Substitutions in a minibinder designed against a Hymenobacter STAS/SEC14 domain-containing protein

Target sequence: MQLELILELPQLTISYDHDNQWLYVNWQGVHNQDSTRQGCLLILEVIRQRPVAKILNDNTNITHPSFQVTEWGISWLRTMHTAGLHYMAWVYAPTFPQRRASEAIVQYLANPTVASFDDLATAYYWLRQQQVSGPPMSA

Starting binder sequence: MTKEEIKELLEEVKKEVPNMNSEQIEEKAAEVAKKLGNREFYKAFSAGLSKYYKEQYAKGDKELLRKIHLAKIALIKEFVEAFGESALRRFLR

Predicted structure:
Amino acid sequence: MQLELILELPQLTISYDHDNQWLYVNWQGVHNQDSTRQGCLLILEVIRQRPVAKILNDNTNITHPSFQVTEWGISWLRTMHTAGLHYMAWVYAPTFPQRRASEAIVQYLANPTVASFDDLATAYYWLRQQQVSGPPMSA
Amino acid sequence: MTKEEIKELLEEVKKEVPNMNSEQIEEKAAEVAKKLGNREFYKAFSAGLSKYYKEQYAKGDKELLRKIHLAKIALIKEFVEAFGESALRRFLR
């Protein structure tokens, strides 16, 4: 397995998975609305310099999640899509009070596709199954 | 496998990982994945790894954190490769 460290900060680690050609994003520690937005902007900077179609978004190491998806988050996701992102697998912290509200908002977003998971293995498996390019060439 | 066996396996990994290189960590992840066999056991073990990560995060040992991170991802990859269809497909939505 080839995992390349791109960014290592106290609350956020971003790595490139060479086998799957996607970003693995590990959030850890305490996150609120401001720190989440700062992390999102860093992820956007990374994808603009190294475009990926898929992100494995790992929240399982967050200890205190006090944020929610708002219009800002939807705008960020649309900008991520413009930068090349097609699929995000979002693995939630075990206790995330705003999970239902966040899922409700994201489900109406046409692009990118954001799917929610309770565990990393299922998210990883799902993400590998996703088709990245447009319609397949005719056989 | 029982809950006690999962805890023992986790303690074994916690003792070994600090002294392993990347290839050894990947080999260990493959061994562990085969023993886990189903999603519930995987989730219990993975939660233990996340707890271990959080404990070591407070201590600030960057090299160890990178090793634990590699172990976590290697375990995901090996478990999905071995059991994705049999253990995980039915949970996709």
């Amino acid at each position: 397995m080839q995992l390349e460290l791109i960014l290592e900060l106290p609350q956020l680690t971003i790595s490139y998975d060479h086998d799957n050609q996607w970003l693995y994003v590990n959030w850890q520690g305490v996150h609120n609305q401001d720190s989440t937005r700062q992390g999102c902007l860093l992820i956007l900077e990374v994808i603009r310099q190294r475009p990926v179609a898929k992100i494995l978004n790992d929240n399982t190491n967050i200890t205190h999640p006090s944020f929610q998806v708002t219009e800002w988050g939807i705008s960020w996701l649309r900008t991520m899509h413009t930068a090349g992102l097609h699929y995000m697998a979002w693995v939630y912290a075990p206790t995330f009070p705003q999970r239902r509200a966040s899922e409700a908002i994201v489900q109406y977003l046409a692009n990118p596709t954001v799917a929610s998971f309770d565990d990393l293995a299922t998210a990883y498996y799902w993400l590998r199954q996703q088709q990245v390019s447009g319609p397949p060439m005719s056989a | 496998m029982t809950k006690e066996e999962i805890k023992e396996l986790l303690e074994e990994v916690k003792k070994e990982v600090p002294n392993m290189n990347s290839e050894q960590i990947e080999e260990k992840a493959a061994e562990v994945a085969k023993k886990l066999g189903n999603r519930e056991f995987y989730k219990a073990f993975s939660a233990g790894l996340s707890k271990y990560y959080k404990e070591q995060y407070a201590k600030g040992d960057k090299e160890l954190l990178r090793k634990i991170h590699l172990a976590k991802i290697a375990l995901i990859k090996e478990f999905v490769e071995a059991f994705g269809e049999s253990a995980l497909r039915r949970f996709l939505r």

Nothing here rests on measurement: all structures and effects on binding are computed predictions.

The first variant adds Lys62Ile and Gly84Leu to the starting binder, which serves as the template, the best design so far. Provided both are present, the hold on the target is predicted to loosen greatly. In the template, both positions lie in helix 4, with Lys62 grazing target Glu8 and Gly84 grazing target Tyr125. The variant has no reliably modelled binding mode. Leucine may crowd a spot suited to glycine, but these faint contacts do not settle the cause.

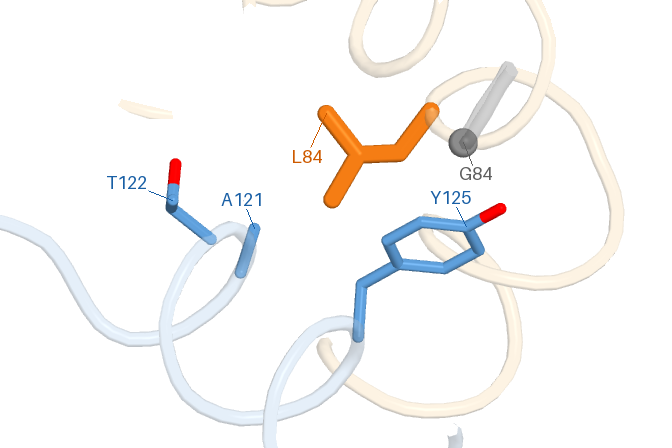
Binder Gly84Leu with target Ala121, Thr122 and Tyr125, showing the old residue in gray, the new in orange and the target's in blue. Here and below, any dashes link polar atoms that lie close in one sampled model; some don't hold up in repeat predictions, and the text doesn't count them.

Predicted binding after Lys43Glu and Glu85Ile is far worse than that of the template. Lys43, in helix 3, originally rests against target Asp119, and Glu85, in helix 4, hydrogen-bonds to target Tyr125. The variant cannot be placed on the target with confidence. Glutamate would bring negative charge toward an aspartate, and isoleucine cannot make the side-chain hydrogen bond, so either could contribute.

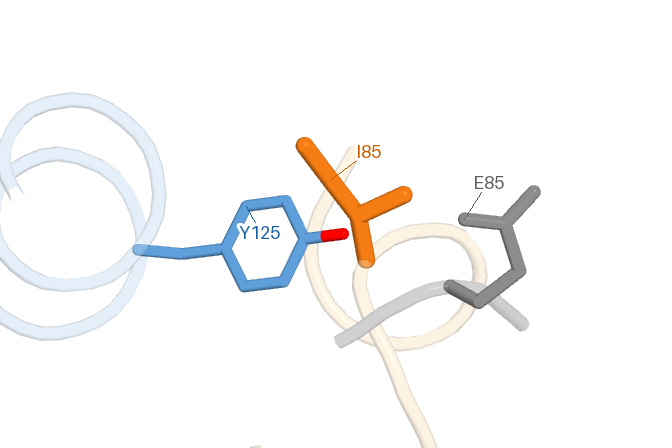
Binder Glu85Ile with target Tyr125.

Consider Tyr53Lys with Val80Lys. Relative to the template, predicted affinity is sharply lowered. Tyr53, in helix 3, lies against target Asn61, while Val80, in helix 4, nestles among target Ala121, Tyr124 and Tyr125. With the lysines, no dependable complex emerges. A charge probably suits the largely nonpolar site of Val80 poorly, although the lost ring at 53 may also matter.

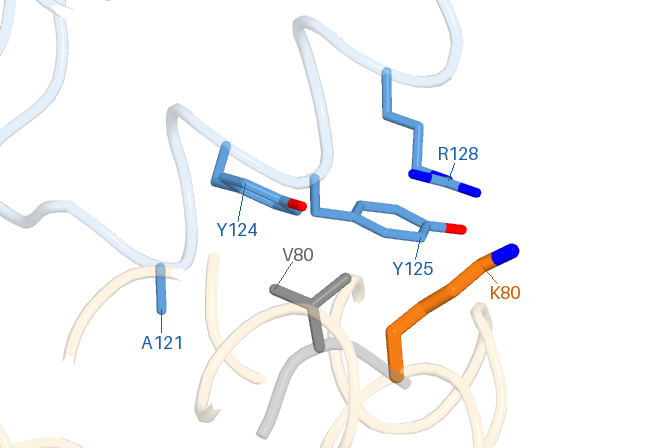
Binder Val80Lys with target Ala121, Tyr124, Tyr125 and Arg128.

With His69Asn and Arg89Lys, the binder's hold is predicted to tighten. In helix 4, His69 packs against and hydrogen-bonds to target Tyr24 and Asn26, which the smaller Asn69 only brushes. Lys89 settles onto target Tyr125, which Arg89 hardly reaches, and binder Ser50 gains a hydrogen bond to the backbone of target Thr60. The binder may seat better overall, but neither substitution can be credited alone. This variant becomes the template.

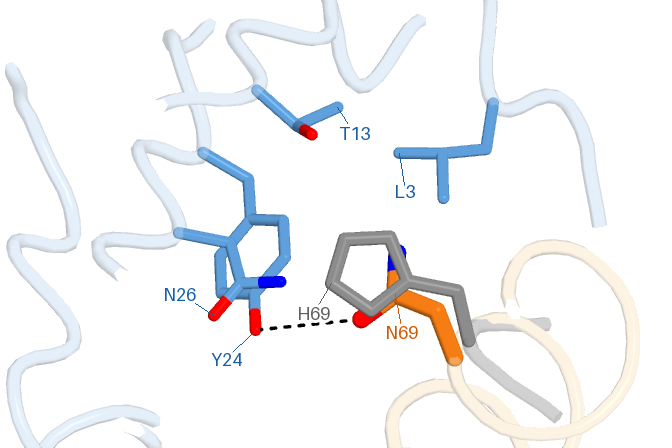
Binder His69Asn with target Leu3, Thr13, Tyr24 and Asn26.

Binding after Val80Ala and Leu92Arg is computed to be far worse than that of the template. Ala80 retains target Tyr124 and Tyr125 but loses Ala121. Near the end of helix 4, Leu92 covers target Tyr125 and Trp126, whereas Arg92 finds no lasting contact. Binder Leu88 also leaves target Ala121, and binder Ser50 and Glu85 lose hydrogen bonds to the target Thr60 backbone and Tyr125, respectively. Thinner nonpolar packing along this target helix is a likely cause.

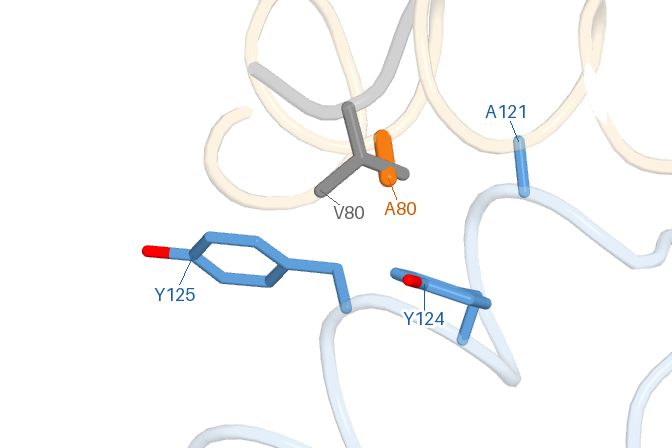
Binder Val80Ala with target Ala121, Tyr124 and Tyr125.

Consider Lys43Ser with Lys72Asp. The expected affinity falls far below the template's. Ser43 gives up the contact with target Asp119. Lys72, in helix 4, forms a salt bridge with target Asp58, hydrogen-bonds to Thr60 and Asn61, and lies against Leu120; the short Asp72 merely skims Leu120. The binder shifts, and its Arg39, Tyr42 and Ser50 lose hydrogen bonds. Acid facing acid plausibly contributes, though the substitutions are not separated.

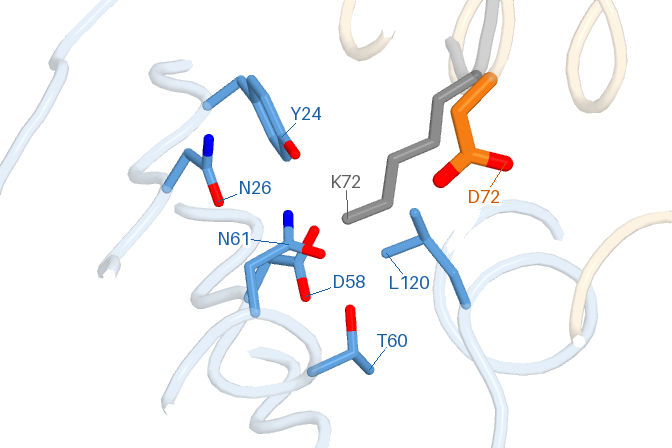
Binder Lys72Asp with target Tyr24, Asn26, Asp58, Thr60, Asn61 and Leu120.

Provided Glu26Gln is the only substitution, the predicted hold stays about the same. Either residue at this helix 2 position rests on target Met1 and hydrogen-bonds to its backbone, suggesting that the charge is dispensable. The template keeps Glu26.

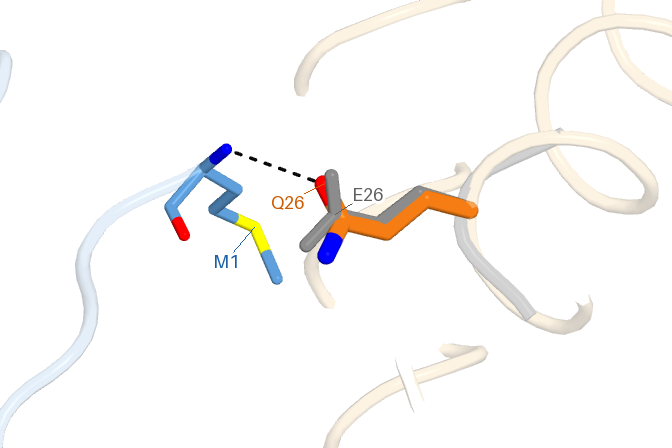
Binder Glu26Gln with target Met1.

Predicted binding after Ser50Thr and Ile73Leu is better than that of the template. In helix 3, Thr50 packs against target Thr60, replacing the serine's hydrogen bonds to that residue's backbone and to Asn61. In helix 4, Leu73 keeps target Met1 and Tyr24 but loses Leu3. Binder Lys54 gains a hydrogen bond to the target Ile62 backbone, and binder Ile76 reaches target Ala121. Meanwhile, binder Lys72 parts from target Asp58 and Leu120, and binder Glu85 loses its bond to target Tyr125. These mixed changes do not readily explain the gain. Both substitutions enter the template.

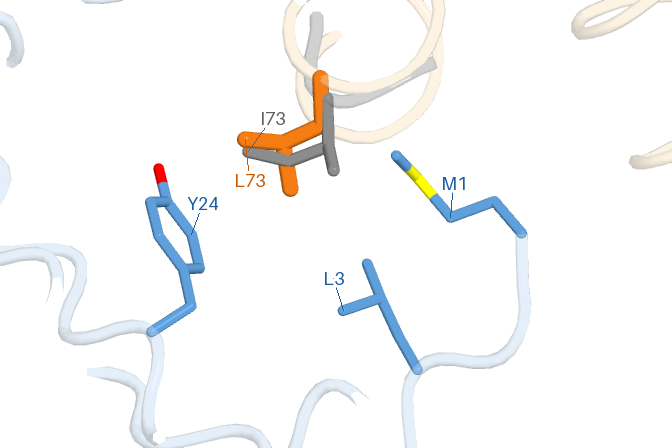
Binder Ile73Leu with target Met1, Leu3 and Tyr24.

Consider Lys77Tyr. Relative to the template, predicted affinity is neither raised nor lowered. Lys77, in helix 4, lies along target Met1 and Tyr124 and pairs with Asp19, all of which the tyrosine meets only lightly. Binder Glu26 stops packing on target Met1, while binder Glu81 gains a salt bridge to target Arg128, perhaps compensating. Lys77 stays.

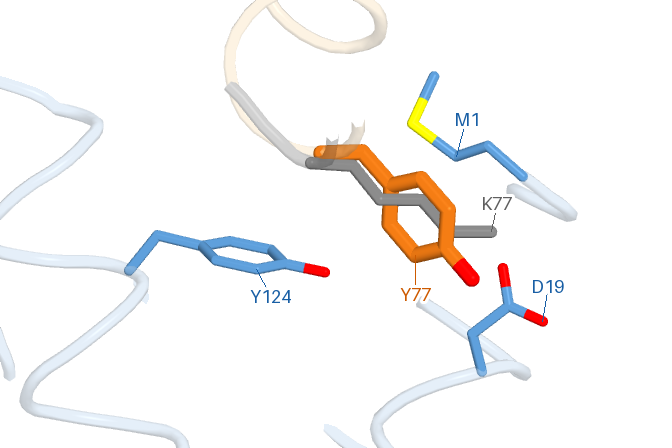
Binder Lys77Tyr with target Met1, Asp19 and Tyr124.

With Phe79Tyr and Val80Glu, the hold is predicted to loosen greatly. Tyr79, in helix 4, loses the phenylalanine's faint contact with target Ala121. Glu80 keeps target Tyr125 and forms a salt bridge with Arg128, but abandons Ala121 and Tyr124. Binder Tyr42 and Leu88 also lose their interactions with target Ala121, and Tyr42 leaves Asp119. The new ion pair apparently cannot repay the disruption around target Ala121.

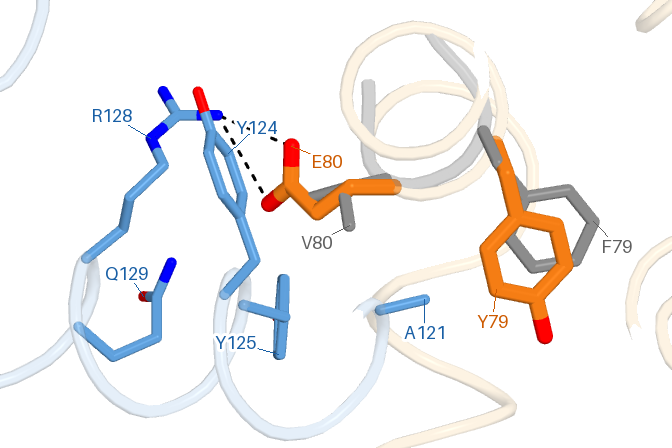
Binder Val80Glu and Phe79Tyr with target Ala121, Tyr124, Tyr125, Arg128 and Gln129.

Modelled binding after Tyr57Leu is on par with that of the template. Tyr57, in helix 3, hydrogen-bonds to the backbone of target Pro10 and covers Gln28 and Gly29; leucine retains only Gln28. Binder Thr50 and Lys77 also lose contact with target Thr60 and Met1, respectively. The ring's reach over these loops seems to add little, but the template is left unchanged.

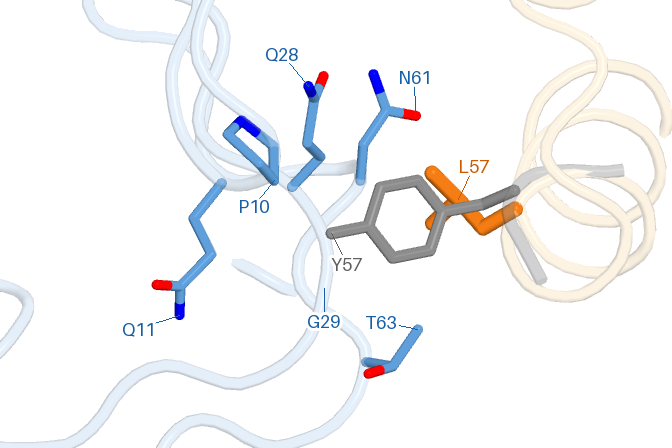
Binder Tyr57Leu with target Pro10, Gln11, Gln28, Gly29, Asn61 and Thr63.

Consider Ile76Ala. Relative to the template, predicted affinity is raised. Ile76, in helix 4, packs against target Leu120, Ala121 and Tyr124, and alanine keeps the first two. Binder Glu81 gains a salt bridge to target Arg128, while binder Thr50 and Lys54 lose interactions with target Thr60, and binder Tyr53 loses its hydrogen bond to target Gln28. The contacts alone do not explain the gain; a small, helix-favoring residue may let the binder and target helices fit more comfortably. Ala76 is carried forward.

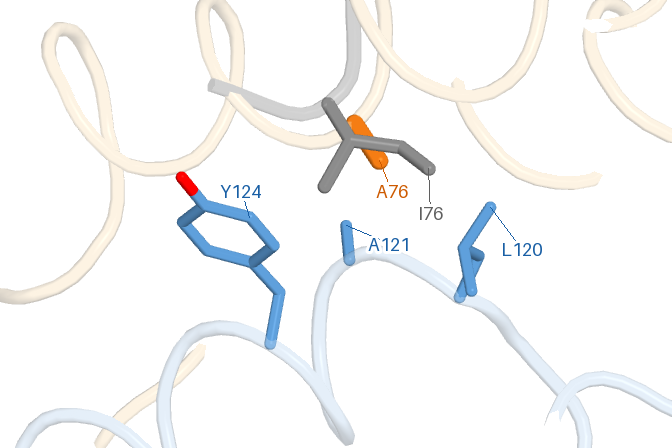
Binder Ile76Ala with target Leu120, Ala121 and Tyr124.

Provided Ala74Asn and Lys77Gln are present, the hold is expected to stay much the same. Position 74, in helix 4, only grazes target Met1 either way. Gln77 preserves the packing on target Met1 and Tyr124 and adds a hydrogen bond to the latter. Binder Lys72 and Leu73 reach target Leu120, and binder Lys54 regains its bond to the target Thr60 backbone, while binder Glu26 stops packing on target Met1. These rearrangements bring no evident benefit, and neither substitution is kept.

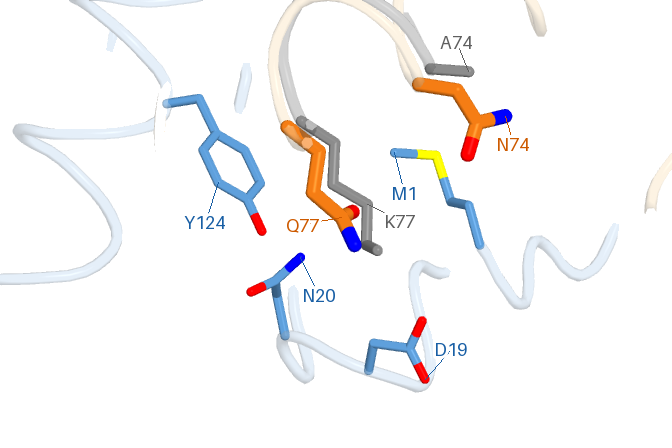
Binder Lys77Gln and Ala74Asn with target Met1, Asp19, Asn20 and Tyr124.

Predicted binding after Lys54Arg and Glu85Asp matches that of the template. In helix 3, Arg54 keeps the lysine's hydrogen bond to the target Ile62 backbone and its packing on Thr63, trading contact with Asn61 for a bond to the Thr63 backbone. Asp85 hydrogen-bonds to target Tyr125, which Glu85 now scarcely meets. Both exchanges conserve charge, which may explain the tolerance, and neither is adopted.

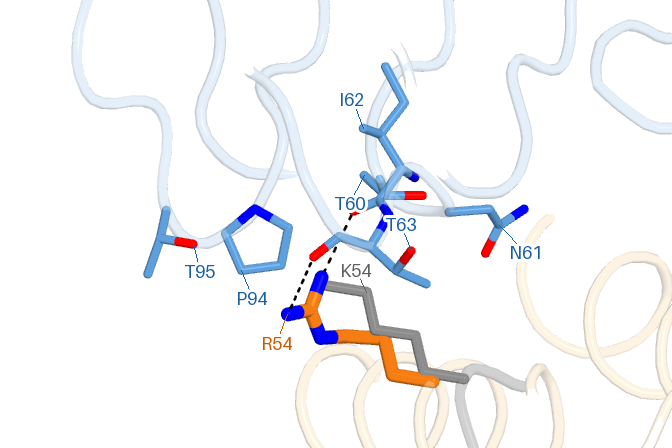
Binder Lys54Arg with target Thr60, Asn61, Ile62, Thr63, Pro94 and Thr95.

Consider Lys77Arg. The computed affinity is essentially unchanged. Arginine retains the packing on target Met1 and Tyr124 and restores a salt bridge to Asp19, while binder Arg39 and Lys43 pair with target Asp118. Such ion pairs may earn little if they remain exposed to water. The template retains lysine.

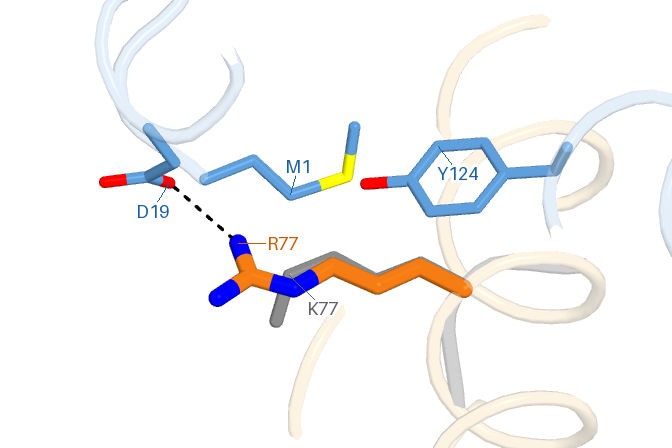
Binder Lys77Arg with target Met1, Asp19 and Tyr124.

With Glu81Met, the binder's hold is predicted to remain steady. Glu81, in helix 4, forms a salt bridge with target Arg128, whereas methionine simply lies against it. Binder Lys77 also regains its pairing with target Asp19. The Glu81 bridge therefore appears replaceable, although the substitution is not taken up.

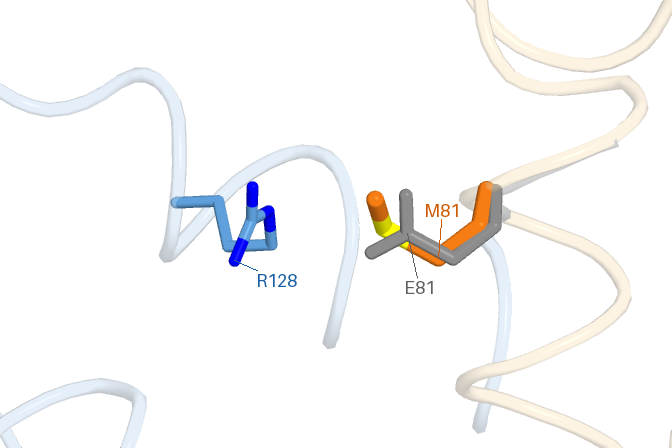
Binder Glu81Met with target Arg128.

Binding after Tyr53Phe and Lys77Gln is predicted to be on par with that of the template. Phe53 covers target Gln28 and Asn61 as tyrosine does, suggesting that the hydroxyl is unnecessary. Gln77 again packs on target Met1 and Tyr124 and hydrogen-bonds to the latter. The template stands.

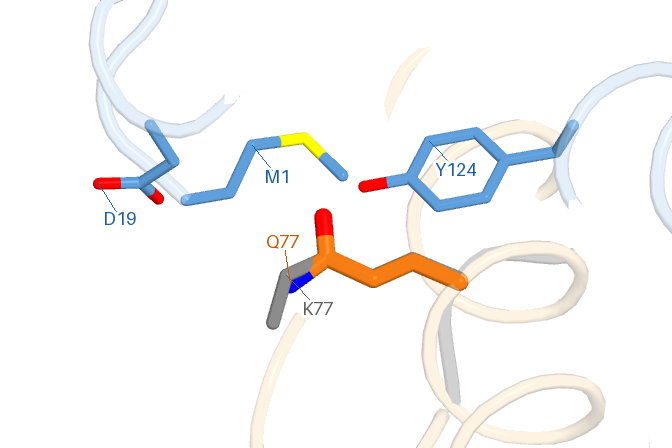
Binder Lys77Gln with target Met1, Asp19 and Tyr124.

Consider Glu85His. Relative to the template, predicted affinity is neither raised nor lowered. Both side chains only brush target Tyr125, so this position probably contributes little here. Glu85 is retained.

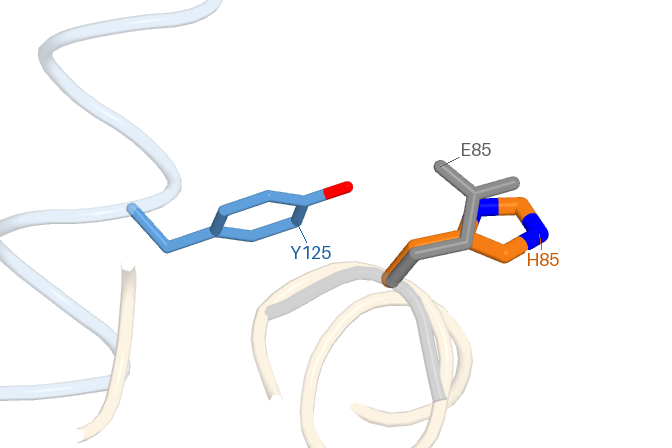
Binder Glu85His with target Tyr125.

The best design carries Ser50Thr, His69Asn, Ile73Leu, Ile76Ala and Arg89Lys, and is predicted to bind far better than the starting binder, with a confidently modelled interface.

Final binder sequence: MTKEEIKELLEEVKKEVPNMNSEQIEEKAAEVAKKLGNREFYKAFSAGLTKYYKEQYAKGDKELLRKINLAKLALAKEFVEAFGESALKRFLR

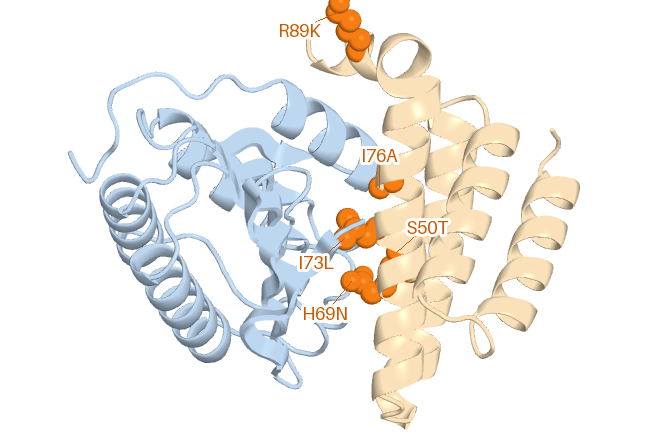
The final complex, with the target in pale blue, the binder in pale orange and side chains that differ from the start as orange spheres.

The predictions favor a helix 4 that lays compact nonpolar side chains along the target helix spanning Leu120 to Trp126: Ala76, Val80, Leu88 and Leu92, with Lys89 resting on target Tyr125. Alanine outperforms isoleucine at 76, the only improvement traced to a single substitution. Over the target's strands and nearby loops, the final binder places Leu73 against Met1, Leu3 and Tyr24, uses Asn69 to hydrogen-bond to Tyr24 and Asn61, and uses Lys72 to bond to Thr60 and Asn61. Its helix 3 presents Arg39, Tyr42 and Lys43 to the target's Asp119 to Thr122 segment, and an aromatic ring at 53 and a basic residue at 54 around target Asn61 to Thr63.

The predictions argue against acidic residues at binder positions 43 and 72, charge or reduced bulk at 80, charge at 53 or 92, and bulk at 84, although each warning comes from paired substitutions. Positions 26, 57, 77 and 81 accept the replacements tried, and 85 accepts aspartate or histidine. Added salt bridges and hydrogen bonds at these tolerant positions bring no clear predicted gain, so preserving the fit around target Ala121, Tyr124 and Tyr125 appears to matter more.